Mutating a nanobody against a bacterial DUF6922 protein

The target was a bacterial DUF6922 domain-containing protein: MNNASQIILYNIFMTLPLFVAQYFWGDNLQEINLEKHAKYIAQTLLERGDTEALNWLFSVFPKQVIKKNLPDLKMSKKSTHFWKIYLS

The starting binder was this nanobody (VHH): QLQLQESGPGLVKPSETLSLTCTVSGGSISNFLIILSWIRQPPGKGLEWIGHIFVNGNSDYNPSLKNRVTISVDTSKNQFSLKLSSVTAADTAVYYCAREDHRRPDDLSRGQGTLVTVSS

A model of the two together, with the target as the first chain:
């Protein structure tokens, strides 16, 4: 899939910027829905995202919401501990 | 080249507050994935973790020291600090500061350490 195809899919089905979408390359981006997949998007970026992707995450989802759902996210113990303290 | 340097008084009187500053050079501490830590080693004993702080000010402390310890960060000066109140001779130790990047676990840097003696 080329860069133009990625941009078109991004614009049609979701609000994920390209620098965020790179973490979901193995997923069907056409089916990602921010309302339905908020936990999946959050856990993926909290586990693997760089600072730019994480800044986007916190700009879209309030940190309070992420903190409240933190126990339900599927992440490594290292990441869970880090974010538990950072968001406390 | 990233370097950490502890500074502060080498001698502190009992019951007073031990205060140290760590100055980071050759790299920034303002990235929110950075973990800033204080560690100490009393003479003839092993390393003891004191606590750590994130750039947003959130911190976690060794439960045995929690009542007496505060770690703070000043990103504008690229510095973070330790205050340990009500010191006794048991707080005599070499104190180290450290910086770790959560996404780069091999990117751990430590200072050379500074001896703080608690004595009348």
């Amino acid at each position: 899939m080329n860069n133009a195809s990625q941009i078109i899919l991004y614009n049609i089905f979701m609000t994920l910027p390209l620098f965020v979408a790179q973490y979901f390359w193995g997923d069907n981006l056409q089916e990602i829905n921010l309302e339905k997949h908020a936990k999946y998007i959050a856990q993926t970026l909290l586990e693997r995202g760089d600072t730019e992707a994480l800044n986007w995450l916190f700009s879209v989802f309030p940190k309070q919401v992420i903190k409240k759902n933190l126990p339900d996210l599927k992440m490594s113990k290292k990441s869970t501990h880090f974010w538990k303290i950072y968001l406390s | 080249q990233l370097q950490l340097q502890e500074s502060g008084p080498g001698l502190v009187k009992p019951s007073e507050t031990l205060s140290l500053t760590c100055t980071v050079s050759g790299g920034s501490i303002s990235n929110f994935l950075i973990i800033l830590s204080w560690i100490r080693q009393p003479p003839g004993k092993g390393l003891e973790w004191i606590g750590h702080i994130f750039v947003n000010g959130n911190s976690d402390y060794n439960p045995s020291l929690k009542n007496r310890v505060t770690i703070s960060v000043d990103t504008s000066k690229n510095q973070f600090s330790l205050k340990l109140s009500s010191v006794t001779a048991a707080d005599t130790a070499v104190y180290y500061c450290a910086r770790e990047d959560h996404r780069r676990p091999d990117d751990l840097s430590r200072g050379q350490g500074t001896l703080v003696t608690v004595s009348s």

The site was mostly helical and drew on two stretches of the target. Leu54 from one and Phe82, Trp83, Ile85 and Tyr86 from the other formed a hydrophobic surface, covered by the binder's Phe32, Leu33 and Ile35 in CDR1 and Phe54 in CDR2. Further along CDR2, Asn56 and Asn58 hydrogen bonded to the backbone near the target's C terminus, and Asp60 lay against target Ile85. In CDR3, His102 rested on target Lys78 and Phe82, while Arg103 reached the backbone of target Leu46 and Gly49.

Residues are numbered sequentially along each chain, without an antibody scheme. Nothing here was measured: the structures and the effects on binding were all computed.

The first round made Asn58Ile in CDR2, and with it the complex was predicted to be less stable than the starting one. The asparagine had hydrogen bonded to the backbone of target Ile85, Tyr86 and Ser88. An isoleucine side chain has no donor or acceptor to offer that polar edge, which probably explained the loss, although the mutant could not be placed reliably on the target. The starting sequence remained the working design.

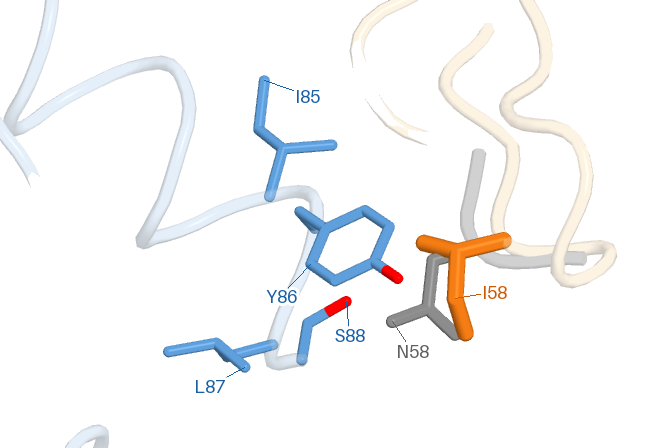
Binder Asn58Ile beside target Ile85, Tyr86, Leu87 and Ser88, with the old side chain in gray, the new one in orange and target residues in blue. Here and below, any dashes link polar atoms that lie close in one sampled model; the discussion ignores those that don't recur across predictions.

With Arg103Asp in CDR3, the binder was expected to bind less avidly than the working design. Arginine had lain along target Arg48 and hydrogen bonded to the backbone of Leu46 and Gly49. Backbone carbonyls are natural partners for a guanidinium group, whereas aspartate is much shorter and cannot donate to them. That reading rested on chemistry, since the mutant's position was uncertain. Arg103 stayed.

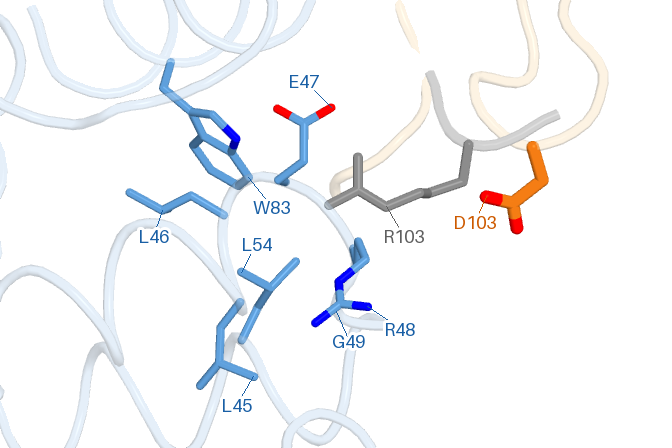
Binder Arg103Asp, laid onto the earlier design's pose, with target Leu45 through Gly49, Leu54 and Trp83.

The modeled complex suggested that Asp60Ala, in CDR2, loosened binding relative to the working design. Aspartate had only leaned on target Ile85, yet the alanine mutant gave no dependable binding geometry. So modest a contact did not readily explain the result, and the aspartate was retained.

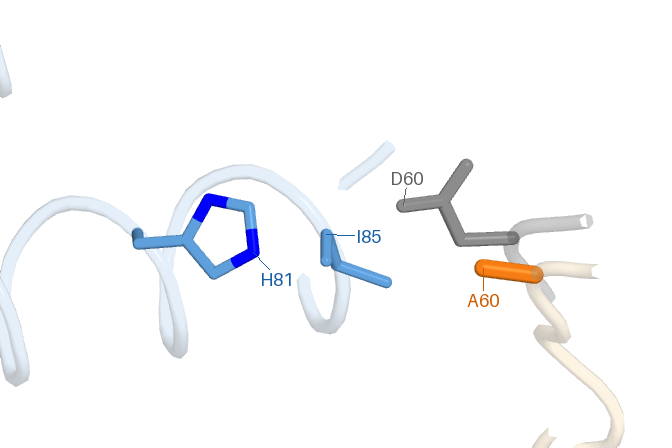
Binder Asp60Ala near target His81 and Ile85.

The next round paired Phe32Asn in CDR1 with Asp60Glu in CDR2, and the complex was predicted to be about as stable as before. Phe32 had covered target Thr51, Leu54, Trp83 and Tyr86; asparagine kept Leu54 and Tyr86 and hydrogen bonded to Asn55. Glutamate, a methylene longer than aspartate, still met target Ile85 and added a hydrogen bond to His81. Contact with target Thr51 also passed from binder Leu33 to Asn31. New polar bonds may have offset lost hydrophobic burial, but the effects could not be separated, and the pair was not adopted.

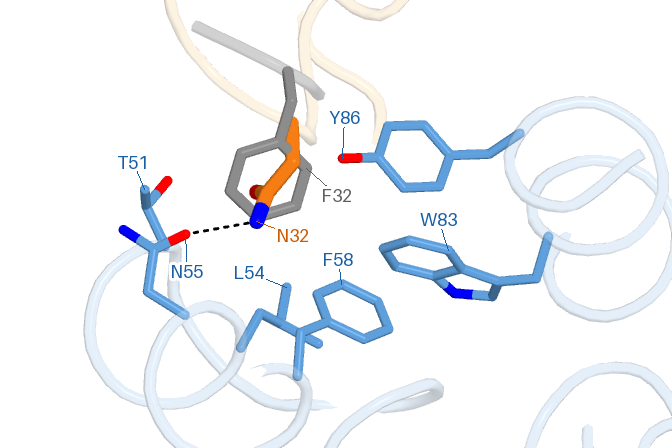
Binder Phe32Asn among target Thr51, Leu54, Asn55, Phe58, Trp83 and Tyr86.

The binder carrying Phe32Ile was expected to bind more avidly than the working design. Isoleucine kept the contacts with target Leu54, Trp83 and Tyr86, let go of Thr51 and picked up Phe58. Binder Leu33 also left target Thr51, while binder Asn31 settled against that threonine and hydrogen bonded to it. A compact, branched side chain seemed to fit among these target aromatics better than another ring did. Ile32 was carried forward.

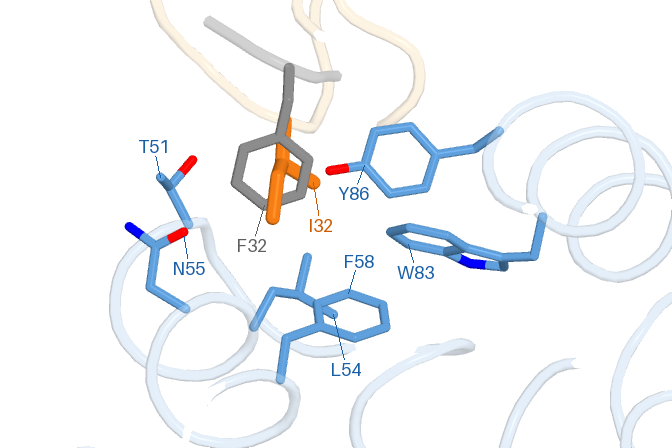
Binder Phe32Ile among target Thr51, Leu54, Asn55, Phe58, Trp83 and Tyr86.

Modeling indicated that Arg103Thr weakened binding compared with the new working design. The arginine now hydrogen bonded to the backbone of target Glu47 as well as Leu46 and Gly49, still lying along Arg48. No convincing arrangement emerged for the mutant; presumably a hydroxyl so close to the binder's main chain could not span the same distance. The mutation was dropped.

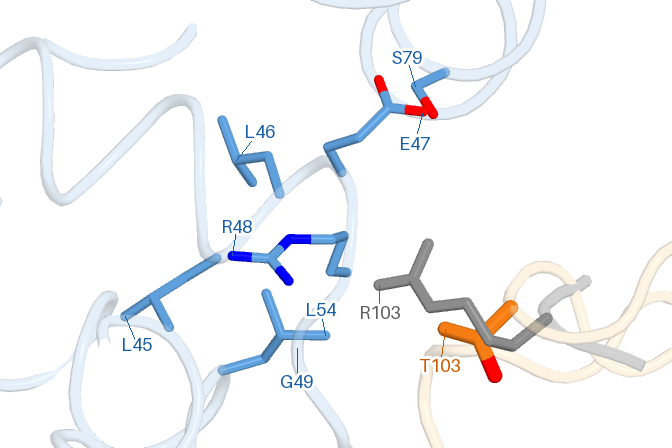
Binder Arg103Thr with target Leu45 through Gly49, Leu54 and Ser79.

Given Asn31Gly in CDR1, the predicted stability of the complex stayed about the same. Asparagine had touched and hydrogen bonded to target Thr51, and glycine made no lasting contact at all. The bond was apparently worth little, perhaps because water could serve both partners equally well. The working design kept Asn31.

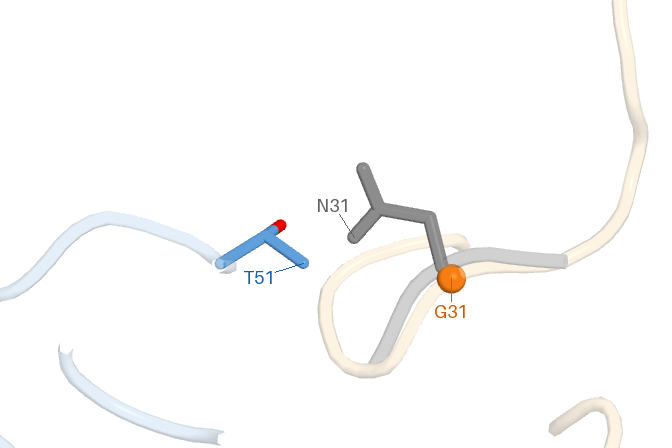
Binder Asn31Gly next to target Thr51.

With His102Trp in CDR3, the nanobody was expected to hold the target less avidly than the working design did. Histidine had sat against target Lys78 and Phe82. The fused rings of tryptophan may have been too bulky for that space, though the mutant complex was too uncertain to show a clash. It was set aside.

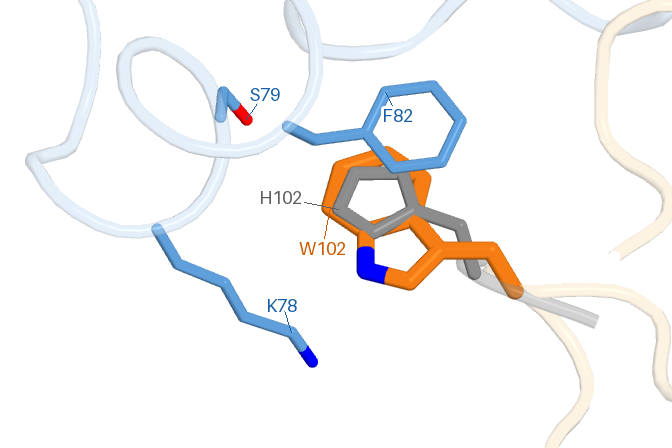
Binder His102Trp with target Lys78, Ser79 and Phe82.

The modeled complex suggested that His102Phe tightened binding relative to the working design. Phenylalanine retained target Lys78 and Phe82 and also reached Ser79. A single nonpolar ring, only a little larger than imidazole, probably suited the aromatic neighbor and the aliphatic stem of the lysine without the bulk of tryptophan. Phe102 joined Ile32 in the working design.

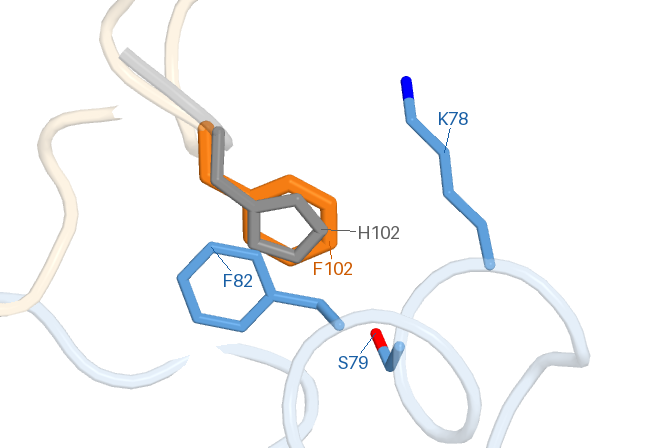
Binder His102Phe with target Lys78, Ser79 and Phe82.

When the binder acquired Asp60Asn and Phe102Tyr together, the complex was predicted to be far less stable. Asn60 only grazed target Ile85, where aspartate had rested against it. Tyr102 stayed on target Lys78 and Phe82 and hydrogen bonded to the Lys78 backbone, but lost Ser79, and binder Leu33 came away from target Asp50. Either the missing charge or the added hydroxyl could have been responsible; the new hydrogen bond evidently did not compensate. Both mutations were discarded.

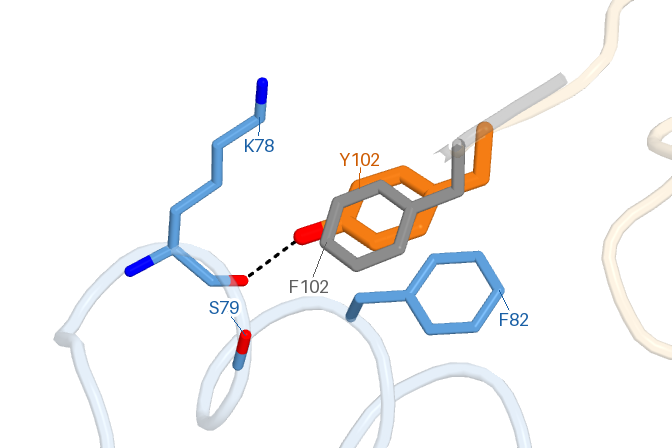
Binder Phe102Tyr with target Lys78, Ser79 and Phe82.

The binder with Asn31Thr and Arg103Lys was expected to bind much less avidly than the working design. Thr31 still touched target Thr51 but lacked the hydrogen bond. Arg103 had by then been bonding to the backbone of target Leu45, Leu46, Glu47 and Gly49; lysine held only Leu46 and Glu47 and no longer lay along Arg48. Binder Asp60 also lost target Ile85. Because glycine had been tolerated at 31, lysine was the likelier cause, keeping the charge but lacking arginine's broad, flat array of donors. It was not tested alone, however, and neither mutation was kept.

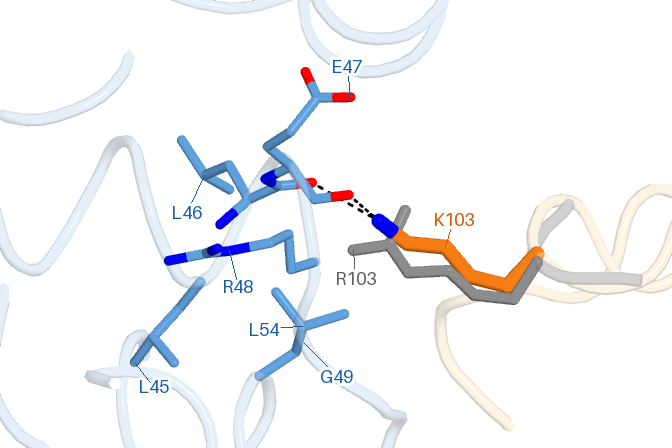
Binder Arg103Lys with target Leu45 through Gly49 and Leu54.

In the modeled complex, Phe54Tyr and Asp60Glu, both in CDR2, strengthened binding over the working design. Tyrosine covered target Phe82, Ile85 and Tyr86 just as phenylalanine had. Glutamate preserved the contact with target Ile85 and again hydrogen bonded to His81, plausibly thanks to its longer reach. That bond was the visible difference, but the tyrosine may have contributed too. Both went into the working design.

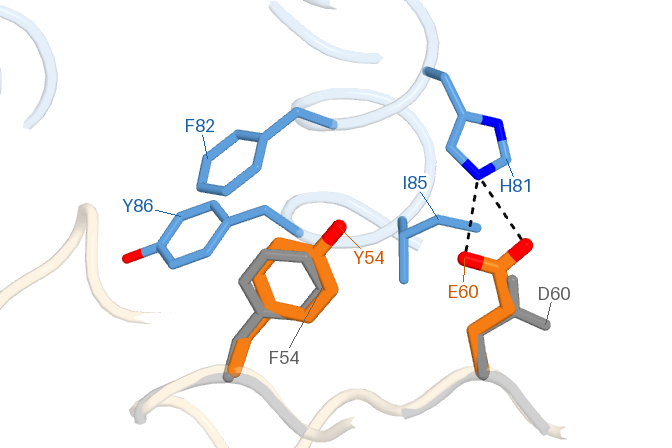
Binder Phe54Tyr and Asp60Glu with target His81, Phe82, Ile85 and Tyr86.

With Ser30Asn in CDR1 and Val55Ser in CDR2, the complex was predicted to be more stable. Neither position made sustained contact with the target before or after, and binder Leu33 actually lost its contacts with target Phe82 and Trp83. The contacts therefore did not explain the gain; an effect on loop shape was only a possibility. The pair was carried forward.

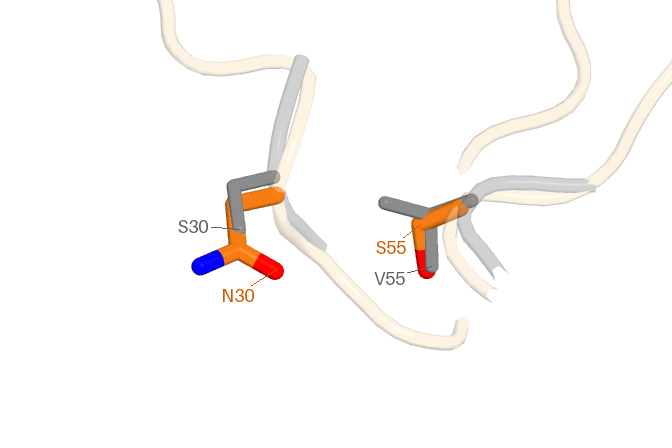
Binder Ser30Asn and Val55Ser, with no target residue near enough to be drawn.

A binder bearing Tyr54Lys and Arg103Asn was expected to bind far less avidly than the working design. One mutation put a charge where a ring had covered target Phe82, Ile85 and Tyr86, and the other shortened the side chain that had reached the target backbone between Leu45 and Gly49. The mutant could not be positioned with any assurance. Both parts of the interface may have suffered, in unknown proportion, and the pair was rejected.

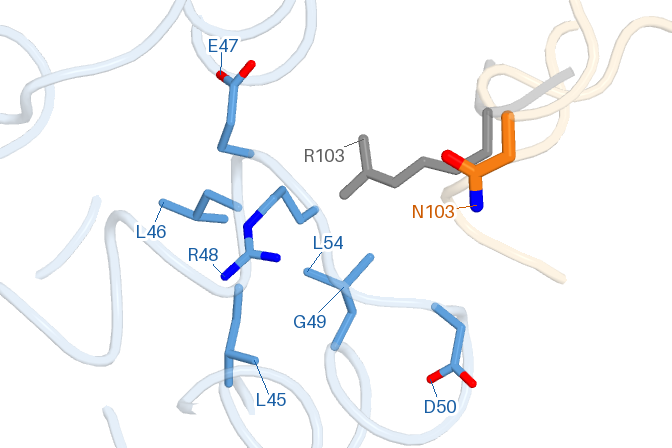
Binder Arg103Asn, laid onto the earlier design's pose, with target Leu45 through Asp50 and Leu54.

The model suggested that Arg103Leu loosened binding relative to the working design. Leucine still lay against target Arg48, but all of arginine's hydrogen bonds to the target backbone were gone. Since the packing contact survived, the result pointed to the guanidinium group as an important part of what arginine supplied. Arg103 was again retained.

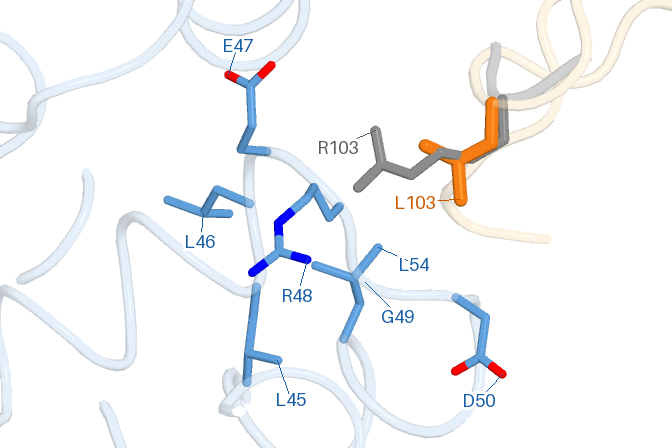
Binder Arg103Leu with target Leu45 through Asp50 and Leu54.

With Ser59Thr in CDR2, the complex was computed to be about as stable as before. Serine and threonine alike only brushed target Ile85, so the extra methyl group had little to engage. Neighboring binder Asn58 lost its hydrogen bond to the backbone of target Ser88 at no evident cost. The working design was unchanged.

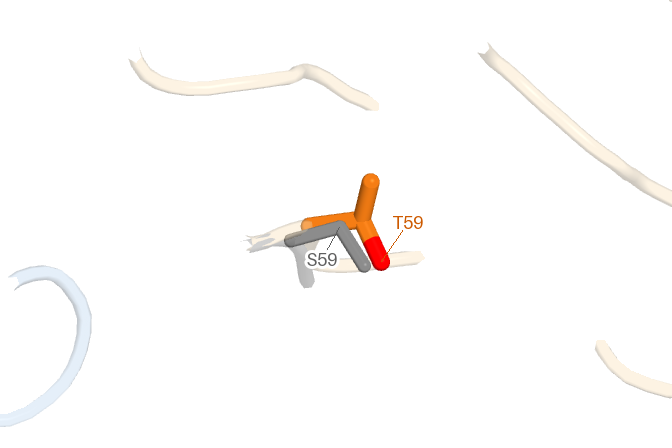
Binder Ser59Thr, with no target residue near enough to be drawn.

The binder with Ser59Gly in CDR2 and Pro105Ala in CDR3 was expected to bind about as avidly as the working design. Position 59 remained at the fringe of target Ile85, and alanine gave up proline's glancing contact with target Lys78. The bond from binder Asn58 to target Ser88 disappeared again. Both mutated positions appeared peripheral, and neither change was adopted.

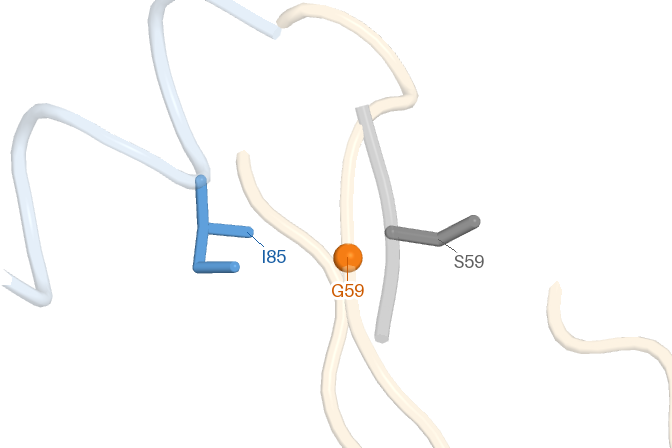
Binder Ser59Gly near target Ile85.

The best design overall carried Ser30Asn, Phe32Ile, Phe54Tyr, Val55Ser, Asp60Glu and His102Phe. It was predicted to bind far better than the starting nanobody, and its interface was modeled with confidence.

Its sequence was: QLQLQESGPGLVKPSETLSLTCTVSGGSINNILIILSWIRQPPGKGLEWIGHIYSNGNSEYNPSLKNRVTISVDTSKNQFSLKLSSVTAADTAVYYCAREDFRRPDDLSRGQGTLVTVSS

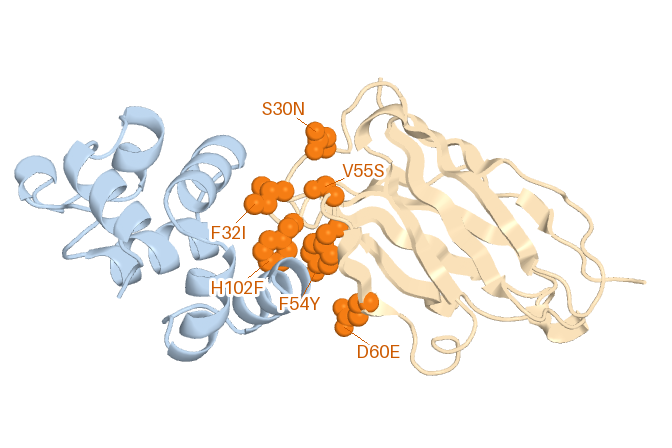
The whole final complex, with the target in pale blue, the binder in pale orange and the side chains that differ from the start as orange spheres.

Taken together, the predictions favored a closely fitted hydrophobic center with hydrogen bonds to the target backbone on either side. In the center, they preferred isoleucine at binder position 32, against target Leu54, Phe58, Trp83 and Tyr86, and phenylalanine at 102, against target Lys78, Ser79 and Phe82. Every improved design also kept an aromatic ring at 54 over target Phe82, Ile85 and Tyr86. On the flanks, they favored arginine at 103 for the target backbone from Leu45 to Gly49, and asparagine over isoleucine at 58 for the target's C-terminal backbone. Glutamate at 60, reaching target His81, was favored together with Tyr54, as Asn30 was together with Ser55. Binder Leu33, Ile35 and Asn56 made contacts but went untested, while 31, 59 and 105 tolerated some change.

The changes to avoid, on these predictions, were replacing binder Arg103, making 58 hydrophobic, trimming 60 to alanine and enlarging 102 to tryptophan. Lysine at 54, asparagine at 60 and tyrosine at 102 were also suspect, though each appeared only alongside another mutation.